# A minibinder against a sigma-70 family sigma factor

The target was a sigma-70 family RNA polymerase sigma factor from the Terrabacteria group.

Target sequence: MNDAEYAQVVVMFEELASLPGGDARCERLRTQLIESCLPLTRHIALRYRGRGQAHEDLVQAASVGLVSAVNRFDLAKGKDFLAFAIPTMMGEVRKHFRDRGWD

Starting binder sequence: EDAAEEIEEIMEKGIEAFEEAIEENGISEEEIEKIIEELLHKAVEIAKKMGMSPEEIIDVAAKFYEILEEIIERIREE

The two are predicted to dock like this:
Amino acid sequence: MNDAEYAQVVVMFEELASLPGGDARCERLRTQLIESCLPLTRHIALRYRGRGQAHEDLVQAASVGLVSAVNRFDLAKGKDFLAFAIPTMMGEVRKHFRDRGWD
Amino acid sequence: EDAAEEIEEIMEKGIEAFEEAIEENGISEEEIEKIIEELLHKAVEIAKKMGMSPEEIIDVAAKFYEILEEIIERIREE
């Protein structure tokens, strides 16, 4: 993900914040946000390679964190989605290792 | 330049606070995860302000996380 792609993510969060709760566009925007950020989950999974877990299982764990971060992120409270999302995704990867045991 | 030194200083201070918190307050998995998330949140904010790309920020955060995990394992063995 480059700076231009991240700027679009920020715009999508701004749009999401402008919508009333329960608006059908909210779920479409959340889906788009998740899809735009999927490369981050793959990058995180690469950082944990070679530790006894399959790459796609790590991508899935990081993706759980991404979905949680997109659903929980409050633009009004936080200044930066990445500062919220990265620890959340890494936390899910760490939980994945804890639940299955570290090699 | 000065950015790299600032990140290292924040990581060093974060590691010290992490070790003190674990040694003084005991260890629950929930508390450890919360402390790690708070430390990573601060590191990511600083890296972002320094103009690092999202992938560079992930690399810094992952390295910091690895150090914290090693500290946890060392302390649990003791």

All structures and changes in binding described here were computed, and none was measured.

## Helix 2 and the start of helix 3

Predicted binding by the E37->Q variant surpassed that of the starting design. On binder helix 2, E37 had only grazed target P87, whereas Q37 packed against that proline and hydrogen-bonded to its backbone. An amide can donate a hydrogen bond to a backbone carbonyl and a carboxylate cannot, which plausibly explained the gain. This variant became the baseline.

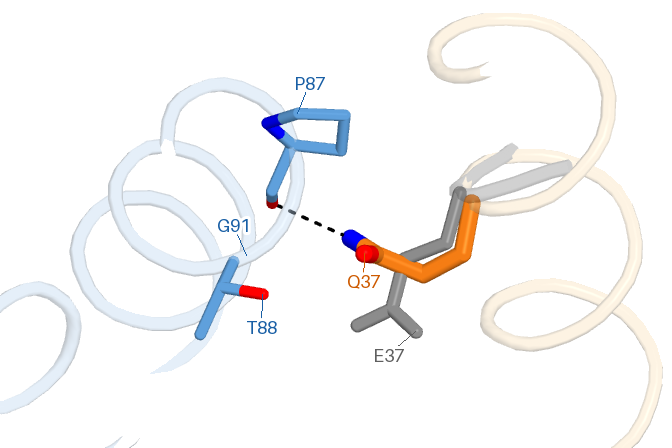
The E37->Q mutation near target P87, T88 and G91, with the old side chain in gray, the new one in orange and target residues in blue. In every panel, a dashed line is a polar contact in that particular model; the description keeps to bonds found in a majority of the models.

The variant with I32->Y and P54->I was predicted to engage the target more strongly than the baseline did. On helix 2, I32 had made no lasting contact, and Y32 only brushed target R98. At the start of helix 3, I54 lay against target M1 and L82, as the proline had. Elsewhere, binder A62 gained contact with target M90 and binder E69 paired with target R98, while binder E55 lost two hydrogen bonds. Neither mutation could be credited alone, and both were carried forward.

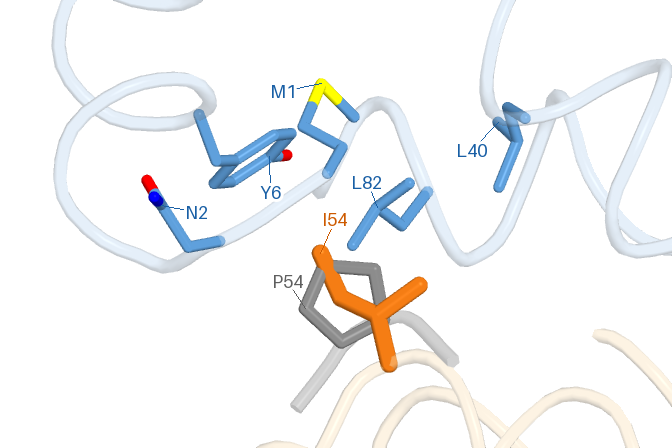
The P54->I mutation among target M1, N2, Y6, L40 and L82.

The V44->F variant bound the target far worse in the prediction. V44, on helix 2, had rested against target A83. The phenylalanine also reached target Y6, D80 and L82, but the binder shifted, losing the hydrogen bond from its Q37 to target P87 and a salt bridge from its E29 to target R98. The ring was probably too bulky for the existing fit, and valine was kept.

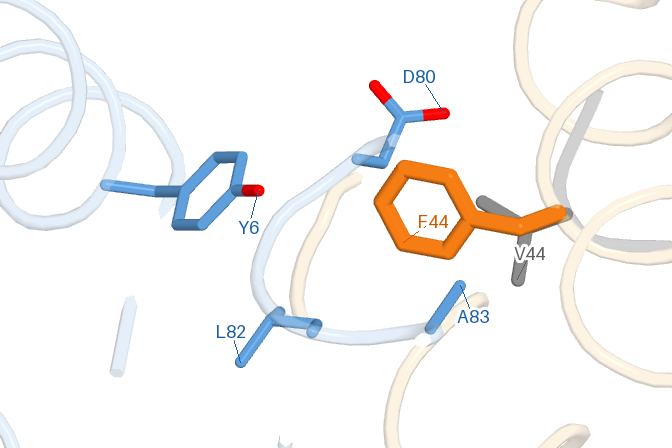
The V44->F mutation near target Y6, D80, L82 and A83, with the old binder laid onto the new pose.

With E33->R and H41->N together, modelled binding exceeded that of the baseline. Both helix 2 positions gave up contacts. E33 had formed a salt bridge with target R98, while R33 found no stable partner. H41 had touched target K79, A83 and F84 and hydrogen-bonded to the A83 backbone, while N41 touched only K79.

The binder settled into a new position, in which its Q37 left target P87 and took over the hydrogen bond to A83 and the packing against F84. That arrangement may have suited the target better, though the effects of the two mutations could not be separated. Both entered the baseline.

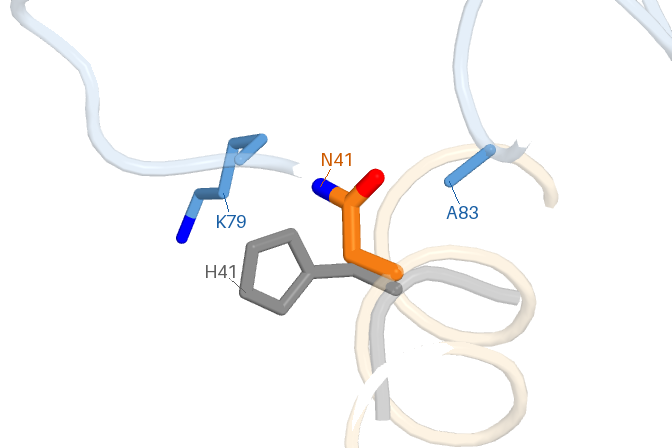
The H41->N mutation beside target K79 and A83, with the old binder superimposed on the new pose.

The variant carrying R33->M and E45->R was computed to engage the target less strongly than the baseline did. Binder position 33 held no steady contact with either side chain, while R45 reached target A83, which E45 had not. The binder moved, its N41 displaced its Q37 as the hydrogen-bond partner of target A83, and Q37 also came away from target F84. Disturbing the glutamine may have cost more than the arginine added. Neither mutation was kept.

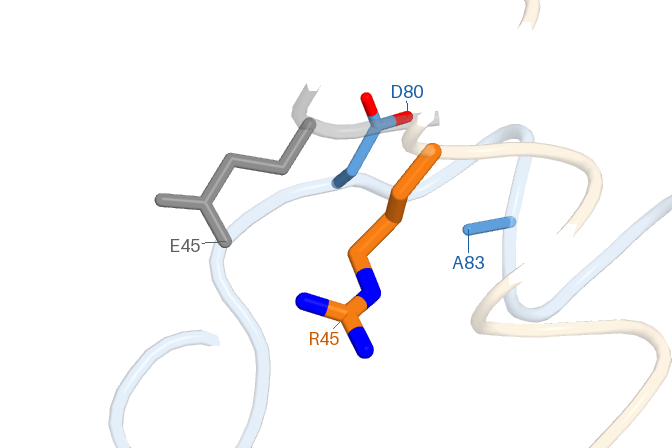
The E45->R mutation near target D80 and A83.

## The middle of the interface, around target P87 and M90

The A62->E variant was predicted to bind worse. A62, on helix 3, had fitted against target R47 and M90. The glutamate touched target Y48 and M90 and formed salt bridges with R51 and R94, but the binder shifted and its Q37 went from target A83 and F84 back to P87. Although the charge matched these arginines, the site seemed to suit a small side chain better, and alanine stayed.

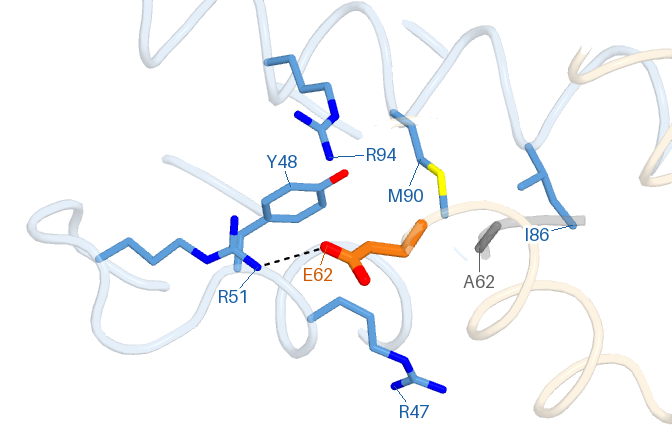
The A62->E mutation among target R47, Y48, R51, M90 and R94.

Computed binding by the L40->A variant trailed that of the baseline. Binder L40 had packed against target P87, and alanine still did, but the pose changed. Binder Q37 lost its hold on target A83 and F84, and binder R33 came close to the like charge of target R98. The larger nonpolar surface of leucine probably helped seat helix 2 against the proline ring, and it was retained.

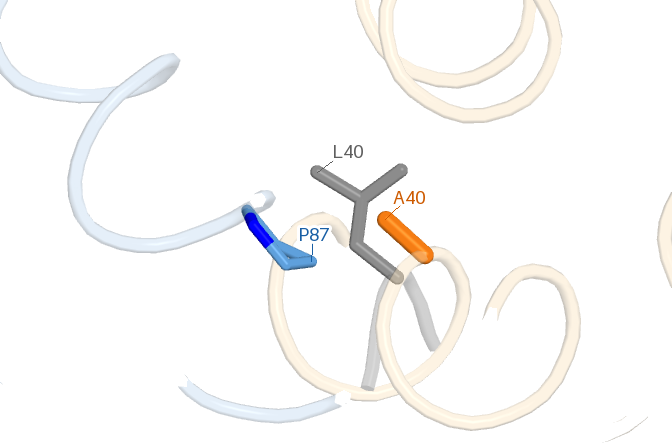
The binder's L40->A mutation beside target P87, with the old binder laid onto the new pose.

A variant combining R33->M with A62->E engaged the target less strongly than the baseline in the model. Unlike the arginine, M33 packed against target P87. E62 kept alanine's contacts with target R47 and M90, and added packing against I44 and I86, a hydrogen bond to H43 and a salt bridge with R47. However, binder Q37 and V44 lost their interactions with target A83, and binder I58 left target I86. Fitting a carboxylate among these partly nonpolar neighbours may have been costly. The baseline was unchanged.

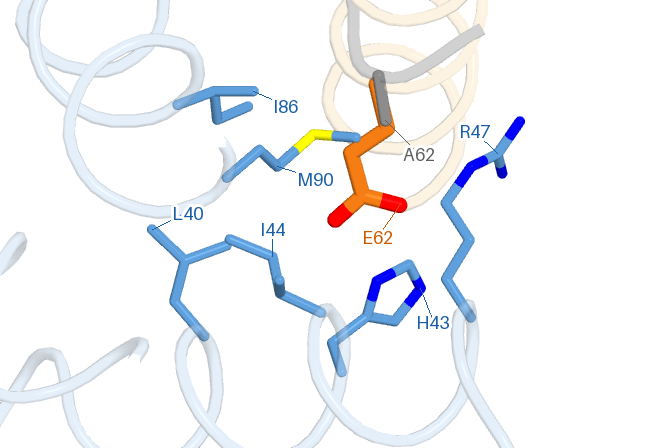
The A62->E mutation among target H43, I44, R47, I86 and M90.

The variant with A62->E and E73->D was expected to bind worse. E62 traded alanine's contact with target R47 for packing against Y48 and a salt bridge with R51. Farther along helix 3, the shorter D73 lost the salt bridge that E73 had made with target R94. The binder shifted, again drawing its Q37 away from target A83 and F84, and the pair was dropped. In all three variants with E62, the hydrogen bond from binder Q37 to target A83 had gone, suggesting that this mutation disturbed the neighbouring helix.

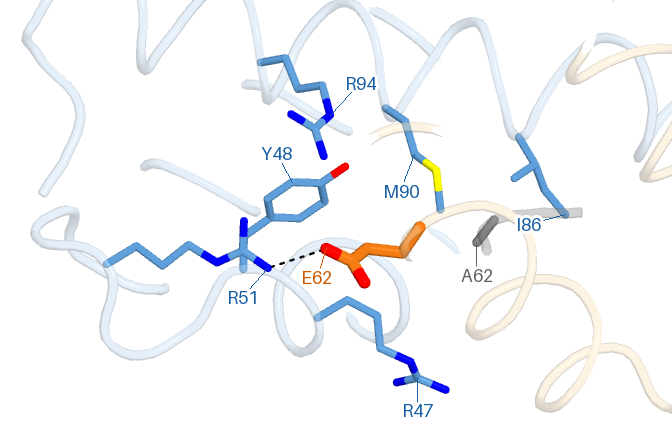
The A62->E mutation with target R47, Y48, R51, I86, M90 and R94.

Predicted binding by the variant with L40->A and A61->L fell far behind that of the baseline. Binder A40 touched target A83 in place of P87. On helix 3, L61 kept alanine's contact with target I86 and extended to L82. Extra bulk on one helix evidently did not make up for its removal from the other, although the contacts did not explain the size of the loss. Neither mutation was adopted.

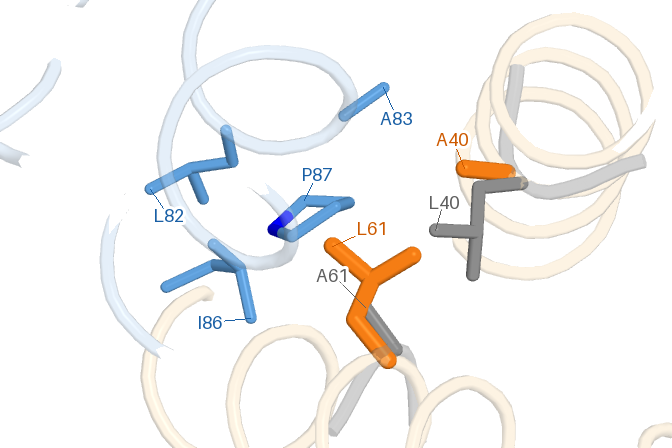
The binder's A61->L and L40->A mutations near target L82, A83, I86 and P87.

## The target's arginine patch and the binder's periphery

The variant with Y65->L and E66->D was modelled as engaging the target less strongly than the baseline did. On helix 3, L65 touched target P87 and M90, as the tyrosine had. E66 had lain against target M90, whereas D66 formed salt bridges with target R47 and R94. Both new side chains were smaller, so reduced cover over the methionine may have outweighed the new charge pairs, but either mutation could have been responsible. Both were set aside.

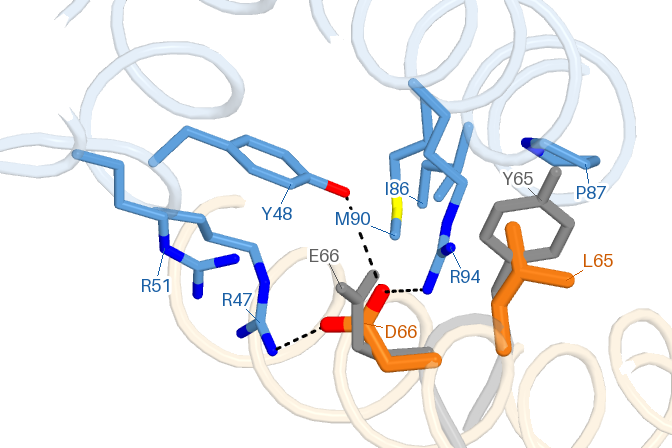
The Y65->L and E66->D mutations near target R47, R51, P87, M90 and R94.

The variant with A61->L and K63->D was predicted to bind about as well as the baseline. L61 again added target L82 to its contact with I86, and D63 formed a salt bridge with target R47, which K63 had only skimmed. Leucine thus appeared tolerable at position 61 in a binder that kept its own L40. With no clear gain, the baseline stood.

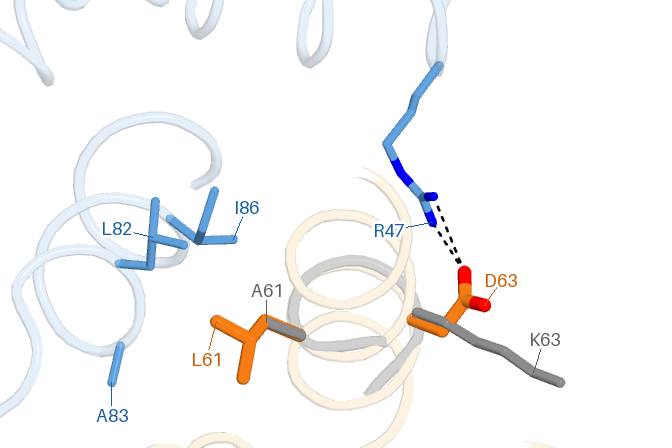
The A61->L and K63->D mutations near target R47, L82, A83 and I86.

Modelled binding by the K63->D variant alone resembled that of the baseline. The salt bridge with target R47 again replaced a glancing contact, and nothing else changed. Ion pairs near solvent often yield little because water competes for both charges, which may have applied here. The result also implied that A61->L had been roughly neutral in the preceding variant. K63 was kept.

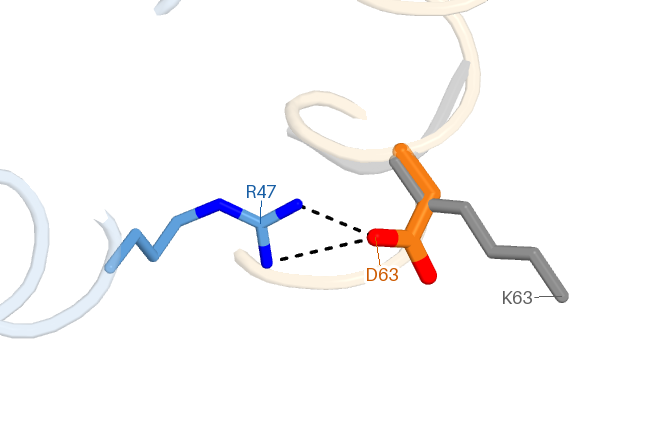
The K63->D mutation beside target R47.

The variant with E69->D and E73->Q was computed to engage the target far less strongly than the baseline did. Both helix 3 glutamates had met target R94, E69 by packing and E73 through a salt bridge. D69 kept the packing and gained a salt bridge of its own, while the neutral Q73 made no lasting contact. Both variants that replaced E73 had now fared poorly, which suggested that its length and charge mattered, though each carried a second mutation. The glutamates stayed.

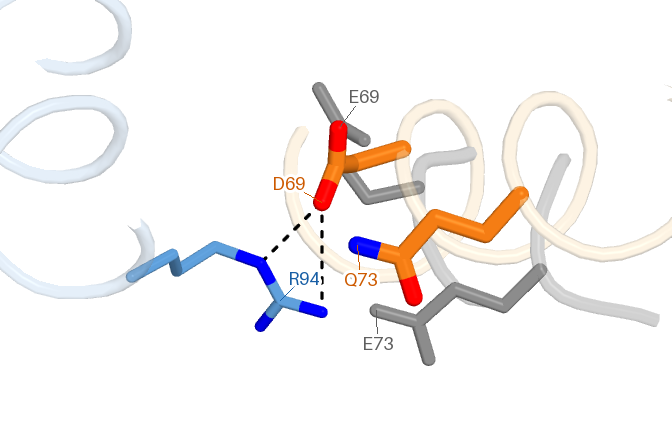
The E69->D and E73->Q mutations beside target R94.

The E20->R variant bound about as well in the prediction. Position 20 lay on binder helix 1, and neither side chain made steady contact with the target, which probably explained why reversing the charge mattered so little. The mutation was not carried forward.

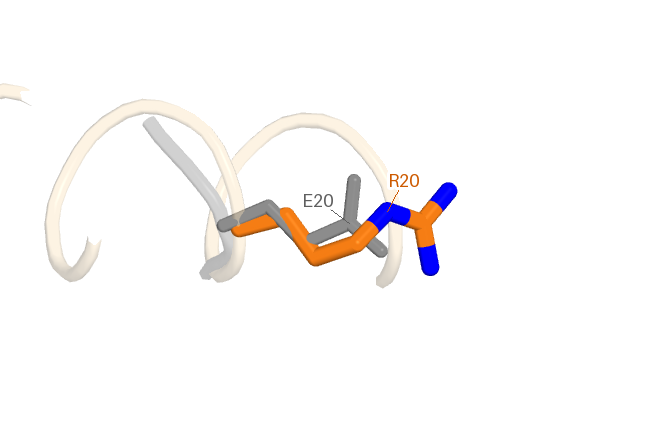
The E20->R mutation, with no target residue near enough to be drawn.

With R33->F and E66->D, predicted binding lagged far behind that of the baseline. F33, like the arginine, found no stable partner, and D66 exchanged packing against target M90 for salt bridges with R51 and R94. The binder shifted, separating its Q37 from target A83 and F84 and its N41 from target K79. Both variants with D66 had gained salt bridges yet lost ground, although that mutation was never tested alone. The pair was rejected.

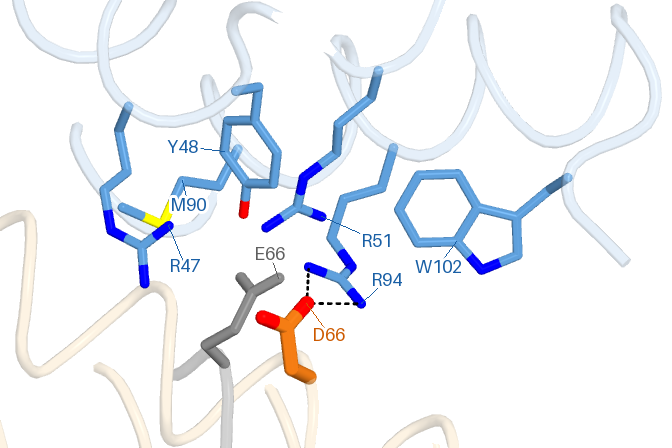
The E66->D mutation among target R47, Y48, R51, M90, R94 and W102.

## The interface as a whole

The best design carried I32->Y, E33->R, E37->Q, H41->N and P54->I. It was predicted to bind far better than the starting design, and its interface was modelled with confidence.

Final binder sequence: EDAAEEIEEIMEKGIEAFEEAIEENGISEEEYRKIIQELLNKAVEIAKKMGMSIEEIIDVAAKFYEILEEIIERIREE

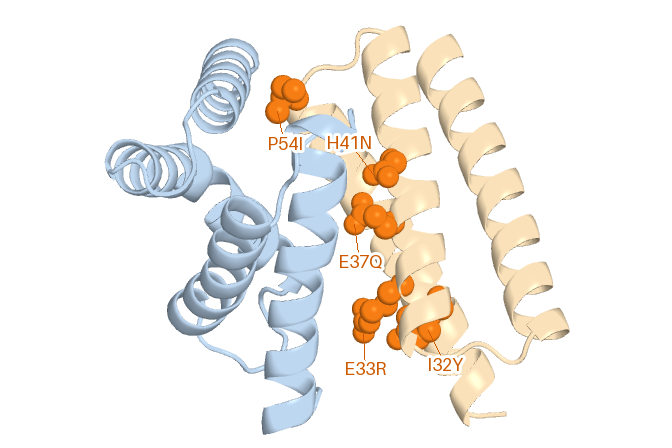
The whole final complex, with the target in pale blue, the binder in pale orange and side chains that differ from the start as orange spheres.

On binder helix 2, the predictions favored a neutral hydrogen-bond donor at position 37. Glutamine there was the only improvement isolated by a single mutation, and it ended up against target F84 and the A83 backbone. They also favored leucine at binder position 40 against target P87, and a compact valine at 44 against target D80 and A83. Binder N41 and K48 completed this side, meeting target K79 and D80 respectively.

On helix 3, the favored design placed nonpolar I54 and I58 around target L82, with binder D59 hydrogen-bonded to target H43. A small A62, an aromatic Y65 and the long side chain of E66 covered target M90, while binder E69 and E73 met target R94. Support for binder positions 32, 33, 41, 54, 65, 66, 69 and 73 came only from paired mutations, and positions 48, 58 and 59 were never varied.

The predictions argued against a bulky ring at binder position 44, alanine at 40 and glutamate at 62, and more tentatively against shortening E66 or replacing E73. Extra salt bridges to the target's arginines were no reliable route to better predicted binding. The favored designs kept their nonpolar packing and left binder Q37 hydrogen-bonded to the target's backbone.